Side-chain swaps in a minibinder against a CYTH domain-containing protein

Target, a CYTH domain-containing protein from Bacillaceae: MSQEIEIEFKNLLTKDEYAQLLQYFNVSANDFIEQTNDYFETKQFDLKTNHAALRIRQKEDNYQLTLKEPNPDGAGLLETHCTLTDHEADQWKQGHIIPKPNIDTRLKHLGIASHQLTYGGALMTKRVEMAYHDTIIVLDKSQYNGNEDYELELEARDETYGQRIFTKLLDDFAIPKRKTPNKIERFYQSM

Starting minibinder, 63 residues: MEDDKGFTIKIYRILKDGNEYTVIIRIYKNDDKVLLLIIDPDGNQKRFYVPEEKVKEIIKEEI

In silico complex, binder last:
Amino acid sequence: MSQEIEIEFKNLLTKDEYAQLLQYFNVSANDFIEQTNDYFETKQFDLKTNHAALRIRQKEDNYQLTLKEPNPDGAGLLETHCTLTDHEADQWKQGHIIPKPNIDTRLKHLGIASHQLTYGGALMTKRVEMAYHDTIIVLDKSQYNGNEDYELELEARDETYGQRIFTKLLDDFAIPKRKTPNKIERFYQSM
Amino acid sequence: MEDDKGFTIKIYRILKDGNEYTVIIRIYKNDDKVLLLIIDPDGNQKRFYVPEEKVKEIIKEEI
Repeated sequence: MSQEIEIEFKNLLTKDEYAQLLQYFNVSANDFIEQTNDYFETKQFDLKTNHAALRIRQKEDNYQLTLKEPNPDGAGLLETHCTLTDHEADQWKQGHIIPKPNIDTRLKHLGIASHQLTYGGALMTKRVEMAYHDTIIVLDKSQYNGNEDYELELEARDETYGQRIFTKLLDDFAIPKRKTPNKIERFYQSM
Repeated sequence: MEDDKGFTIKIYRILKDGNEYTVIIRIYKNDDKVLLLIIDPDGNQKRFYVPEEKVKEIIKEEI
């Protein structure tokens, strides 16, 4: 089976740093892809307690339900995916949880019944992806829970090369290295 | 992206009429569309988010 390995480096940006990078990469309004993550949880935060997360990600007209949980067989995360129709995604956000067999099976292993899930809110991202020295640079503007932040990501095929390019990029724009929690972590911390 | 593991990046160099183009294809986990980046010899890039079966057609049109 093909192995999918993501090598990424990320750094929160100020609004000015974000704007400078957009200008440098000559990004136009039409280059952005909008993405919405709608998060679900139980009232008792059972998913967080299990170090898990459940979301519906919308990119254009594609809706994907994803449960992330610790990999029981090793390092990393176990991700379970299911495609939703527009109607199913809407029902979920209205509190009408339509069970999906593969997701429901995993939730039961965590001790969670699907009917316990409630809509937790949205994280919206405006994203542009561009080439930079054989890597992919991602610029994100995210909005959630009345907050707004900006994030730079660099994705590479090789960790040593990627680290060098990332360090060069930050240095060239005088961007200090910053601790950058995952978007879902920032979402929950802001609730 | 930050919560998405398991994507593939493919990079190709294409020579046409003495000019070098770079093509980057980013394949996402559980998405039937790919990101296609075409970088011309001057470094200008065009971005496409399309089904994988459209990639060859777009490359042919842009290069």

The site consists largely of target strands, where acidic E129 and E155 lie among nonpolar M130, A131 and I136, with D134 on an adjoining loop. The binder meets this surface with four strands, while its N-terminal loop reaches target K10 and K68. All structures and effects described here are computed, and none comes from measurement. Each mutant is made from and compared with the incumbent, the best design so far.

The first mutant combines D4N in the N-terminal loop with Q45T in strand 4, and is expected to hurt. Originally, binder D4 sits near the like charge of target E79, and binder Q45 hydrogen-bonds to the backbone of target A131. The mutant cannot be placed reliably, and neither swap can be singled out.

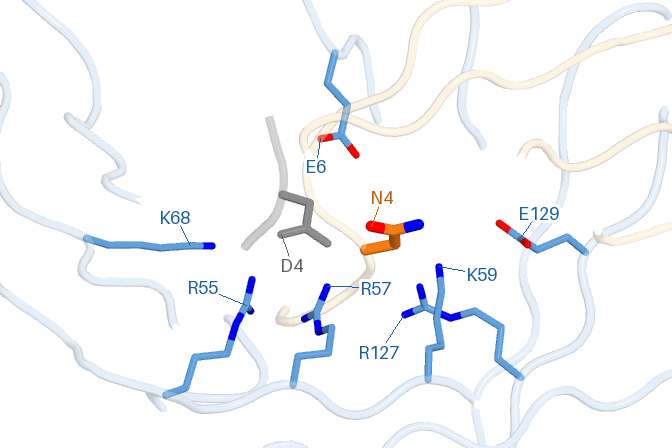
D4N overlaid on the earlier pose, with the old side chain gray, the new one orange and target residues, including R55, R57 and K68, blue. Here and below, any dashes link polar atoms that lie close in one sampled model; a bond that most other predictions lack is treated as absent in the text.

F7Y, in strand 1, is predicted to hurt. Binder F7 rests against target E6 and E155. Tyrosine adds only a hydroxyl, but its placement is too uncertain to explain the loss.

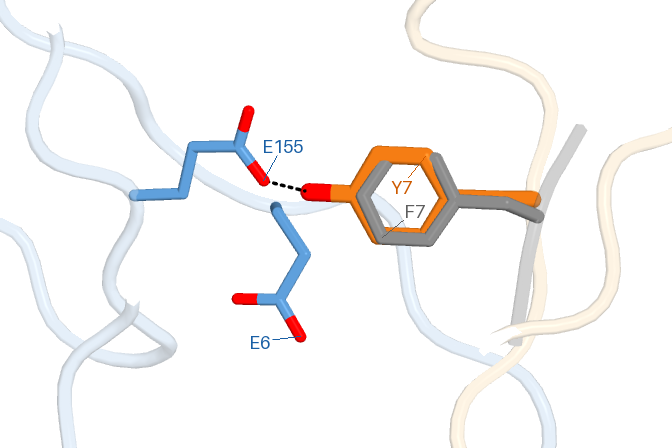
F7Y with target E6 and E155.

Pairing the loop swap E2Q with Q45F should hurt. Glutamine cannot keep the salt bridge from binder E2 to target K10, nor can phenylalanine supply the side-chain hydrogen bond to target A131. Either loss could matter, though no dependable pose emerges.

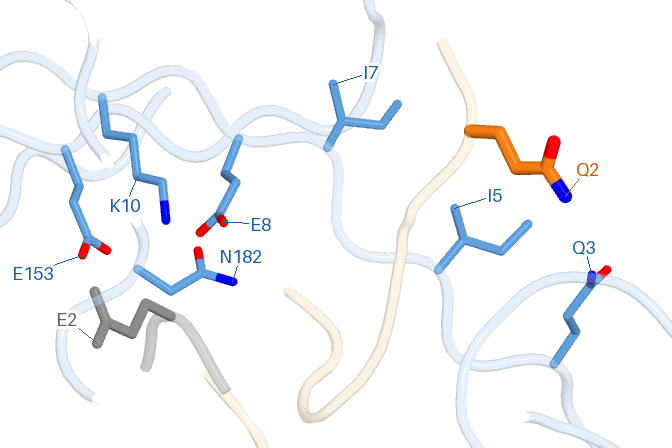
E2Q overlaid on the earlier pose, with target E8, K10 and N182.

K5D, in the N-terminal loop, is expected to help greatly. The lysine only grazes target E6, E8 and E79, whereas aspartate forms a salt bridge with target R57. Binder D3 also gains hydrogen bonds to target Y39 and R57. The reversed charge probably anchors the loop well enough to outweigh the nearby target acid E79. This mutant becomes the incumbent.

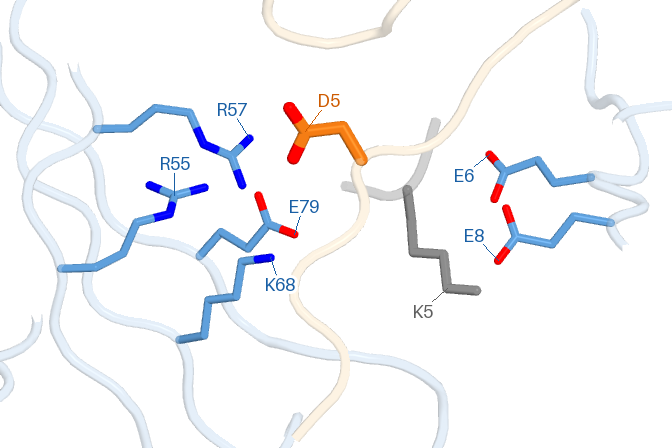
K5D with target R55, R57, K68 and E79.

In strand 2, R26Y is predicted to hurt badly. Binder R26 forms salt bridges with target E129 and E155 and lies against target I136. The mutant has no trustworthy pose, but a neutral ring presumably cannot replace a positive charge between these acids.

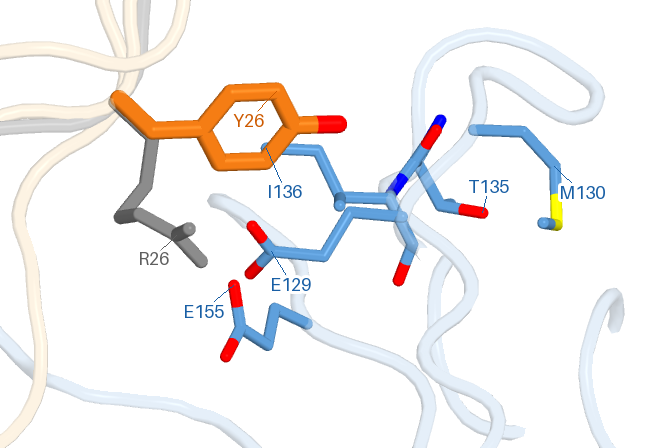
R26Y overlaid on the earlier pose, with target E129, I136 and E155.

Combining I11T in strand 1 with R26N should hurt severely. Binder I11 leans on target D134 and R157, while threonine only brushes the latter. Asparagine still touches target I136 and hydrogen-bonds to target E155, but the arginine's salt bridges are gone. Both swaps may contribute.

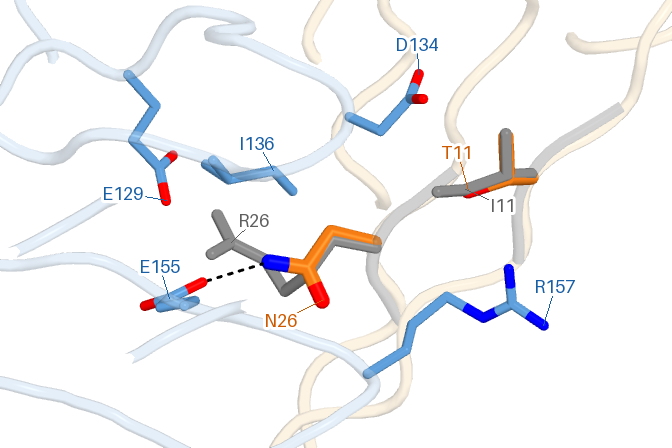
R26N and I11T with target E129, D134, I136, E155 and R157.

The loop swap G6P is expected to hurt greatly. Glycine scarcely meets target E6, whereas proline contacts target N26, and binder D3 and D5 lose their salt bridges to target R57. Proline's restricted backbone may redirect the loop away from its anchor.

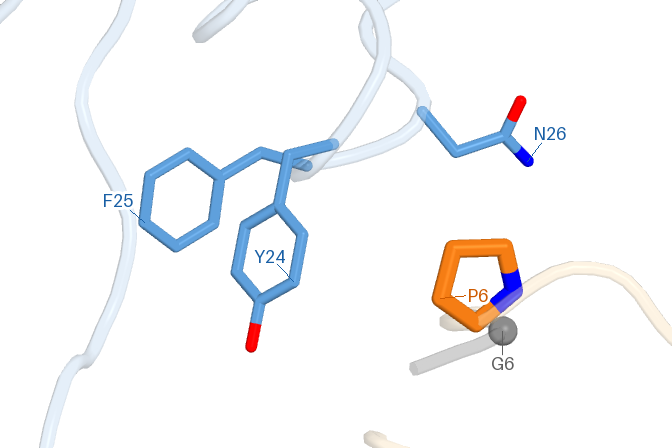
G6P with target Y24, F25 and N26, the old binder overlaid on the new pose.

R13K, in strand 1, is predicted to hurt. Both side chains form a salt bridge with target D134, although binder T8 loses contact with target E4. These contacts do not clearly explain the preference for arginine.

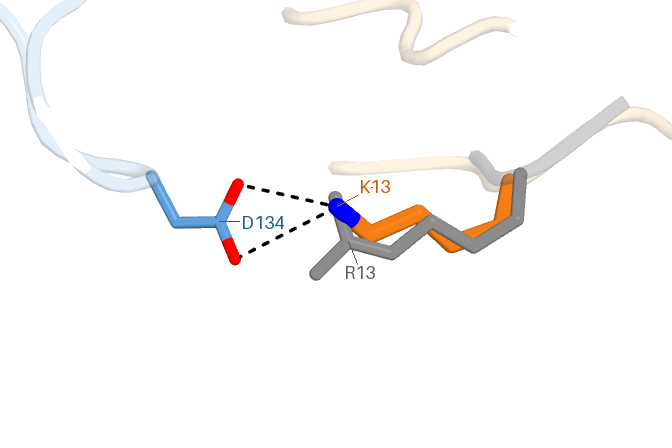
R13K with target D134.

Little change is expected from M1Q with I11L, and the pair is not kept. Binder M1 nestles against target A52, K68 and L77, while glutamine finds no lasting partner. Leucine preserves the contacts with target D134 and R157. Binder D3 loses salt bridges to target R55 and R57 as binder D4 gains them with target R57 and R127, so the loop's acids may compensate for one another.

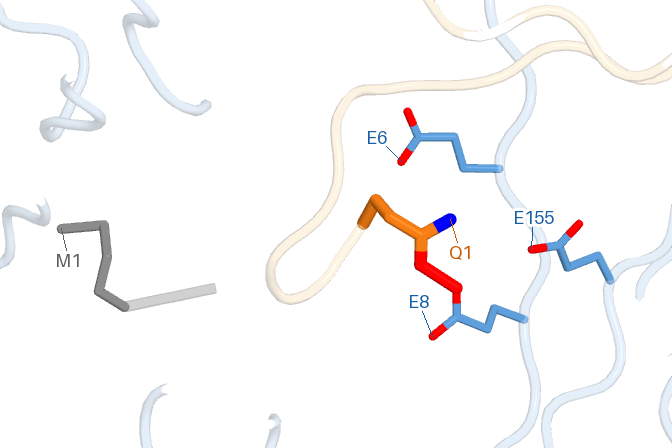
M1Q with target E6, E8 and E155, the old binder overlaid on the new pose.

On its own, I11T should hurt. Threonine keeps no steady hold on target D134 or R157, and neighboring binder I9 loses its packing against target I136, E155 and A156. Taken with the leucine mutant, this suggests that a larger aliphatic side chain here keeps strand 1 seated.

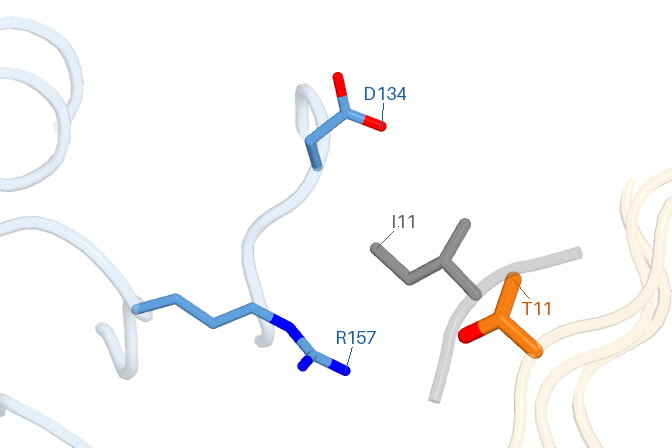
I11T with target D134 and R157.

F7Y, now in the K5D background, is predicted to hurt severely. Tyrosine hydrogen-bonds to target E155 but gives up phenylalanine's packing and backbone hydrogen bond with target E6. Binder I9 and I11 also shed contacts, so accommodating the hydroxyl may shift the strand.

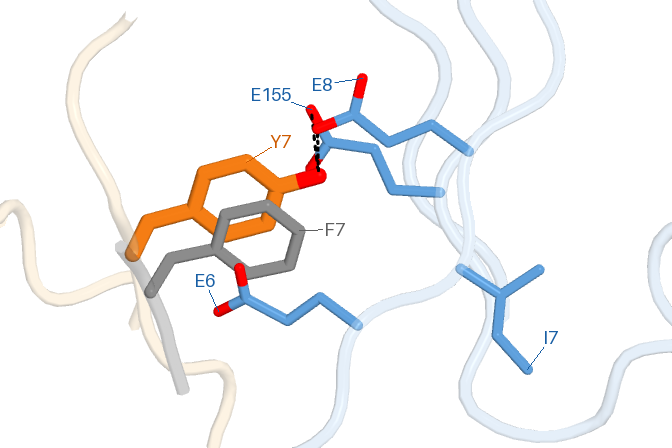
F7Y with target E6, I7, E8 and E155.

E2Q together with R47H in strand 4 is expected to hurt badly. In the incumbent, binder E2 lies near the like charge of target E8 and makes a backbone hydrogen bond to target K68; glutamine makes only glancing contacts. Histidine retains the hydrogen bond to the target E129 backbone but loses the salt bridge to target D31. That lost charge pair is a plausible cause, though the swaps are not separated.

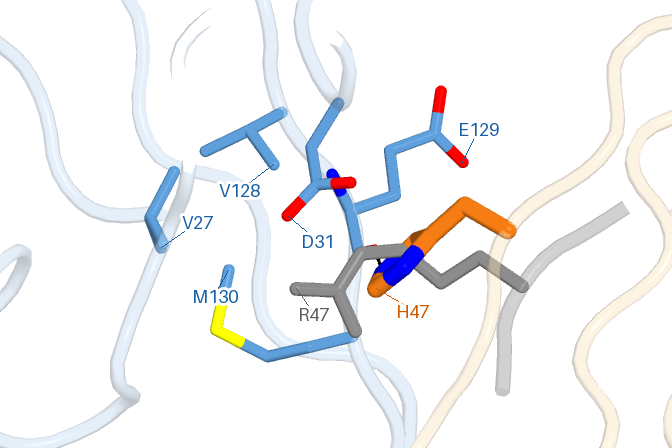
R47H with target D31, V128 and E129.

The loop swaps E2Y and G6H together should make little difference, and are not adopted. Tyrosine loses the backbone bond to target K68 and skims target H51, while histidine, like glycine, hardly engages the target. Binder position 6 thus appears not to require glycine.

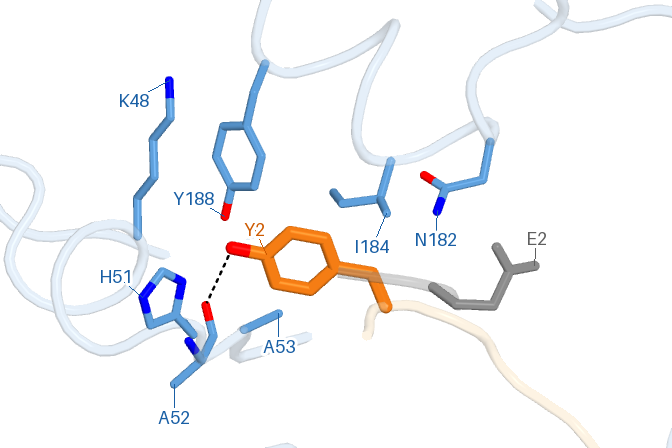
E2Y with target H51, A52, N182 and I184.

R47Y is predicted to hurt greatly. It removes the arginine that pairs with target D31 and bonds to the backbone of target E129. No reliable pose shows what tyrosine does instead, but the result, like that with histidine, fits a need for positive charge.

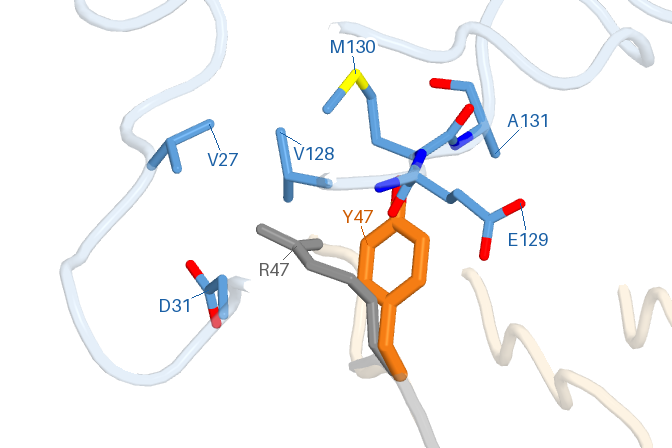
R47Y overlaid on the earlier pose, with target D31, E129 and M130.

In strand 3, L37I is expected to hurt. Leucine covers target M130 and A131, while isoleucine reaches only M130. Binder I9 also loses packing, despite gains elsewhere such as a salt bridge from binder K29 to target E79. Branching closer to the backbone may suit this patch less well.

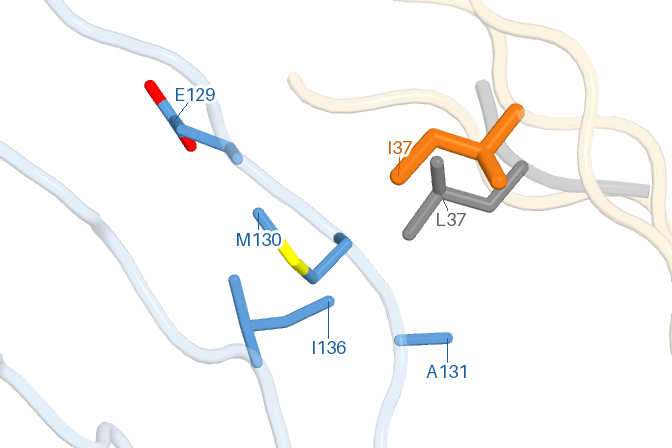
L37I with target E129, M130, A131 and I136.

M1V with Y49R in strand 4 is expected to help. Valine keeps methionine's contacts with target A52, K68 and L77 and adds target A53. Arginine trades tyrosine's hydrogen bond to target K59 for a salt bridge with target E129, a hydrogen bond to the target D31 backbone and packing against target I33. Either the nonpolar fit or the new charge pair could be responsible, and both swaps pass into the new incumbent.

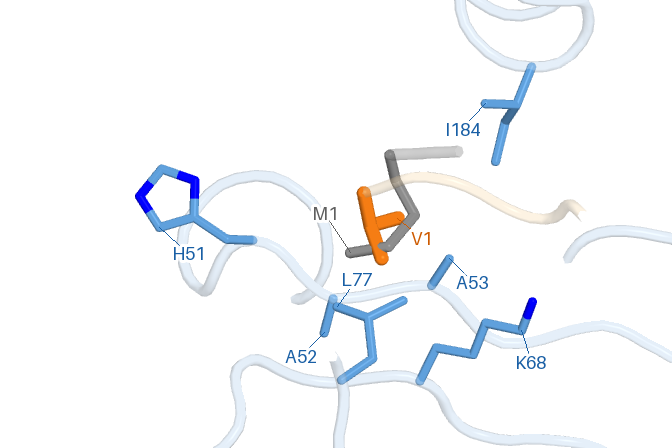
M1V with target A52, A53, K68 and L77.

Adding D4N and F7Y is predicted to hurt. Binder D4 now forms a salt bridge with target K10, despite lying near target E8, and asparagine forfeits it. Tyrosine hydrogen-bonds to the backbone of target I7 but again loses target E6. This agrees with the earlier F7Y mutants, although D4N may share the cost.

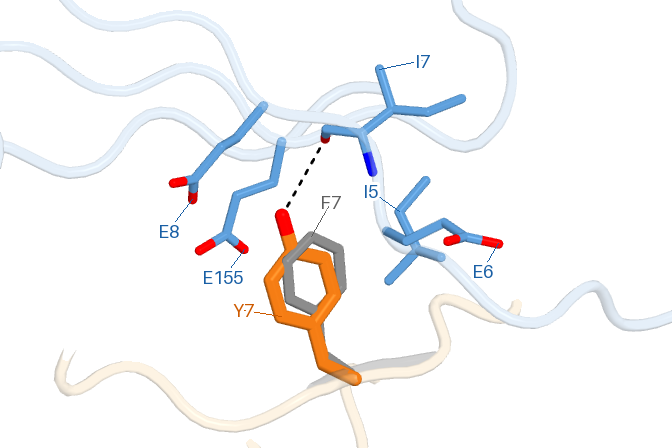
F7Y with target I5, E6, I7, E8 and E155.

The best design overall carries M1V, K5D and Y49R. It has a confidently modelled interface and is predicted to be far better than the start.

Final sequence: VEDDDGFTIKIYRILKDGNEYTVIIRIYKNDDKVLLLIIDPDGNQKRFRVPEEKVKEIIKEEI

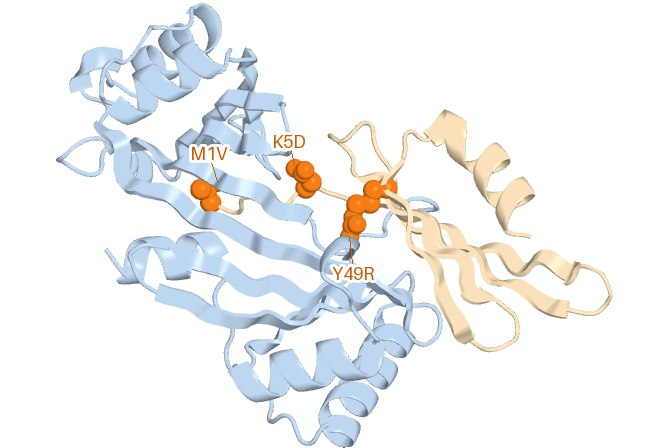
The final complex, with the target pale blue, the binder pale orange and the side chains changed by M1V, K5D and Y49R as orange spheres.

For this target, the predictions favor a binder with an acidic N-terminal loop and arginines on its strands. Binder D3 and D5 engage the basic patch around target R57, and aspartate at position 5 is the clearest single gain. Binder R13 pairs with target D134, binder R26 with target E129 and E155, and binder R47 with target D31. Binder V1 and R49 are favored together, their separate contributions unknown.

Among these charges, the modelled packing calls for phenylalanine at binder position 7, isoleucine or probably leucine at 11, and leucine at 37, ideally leaving the contacts of binder I9 intact. The predictions argue against proline at binder position 6, tyrosine at 7, threonine at 11, lysine at 13 and isoleucine at 37, and strongly against giving up the positive charge at 26 or 47.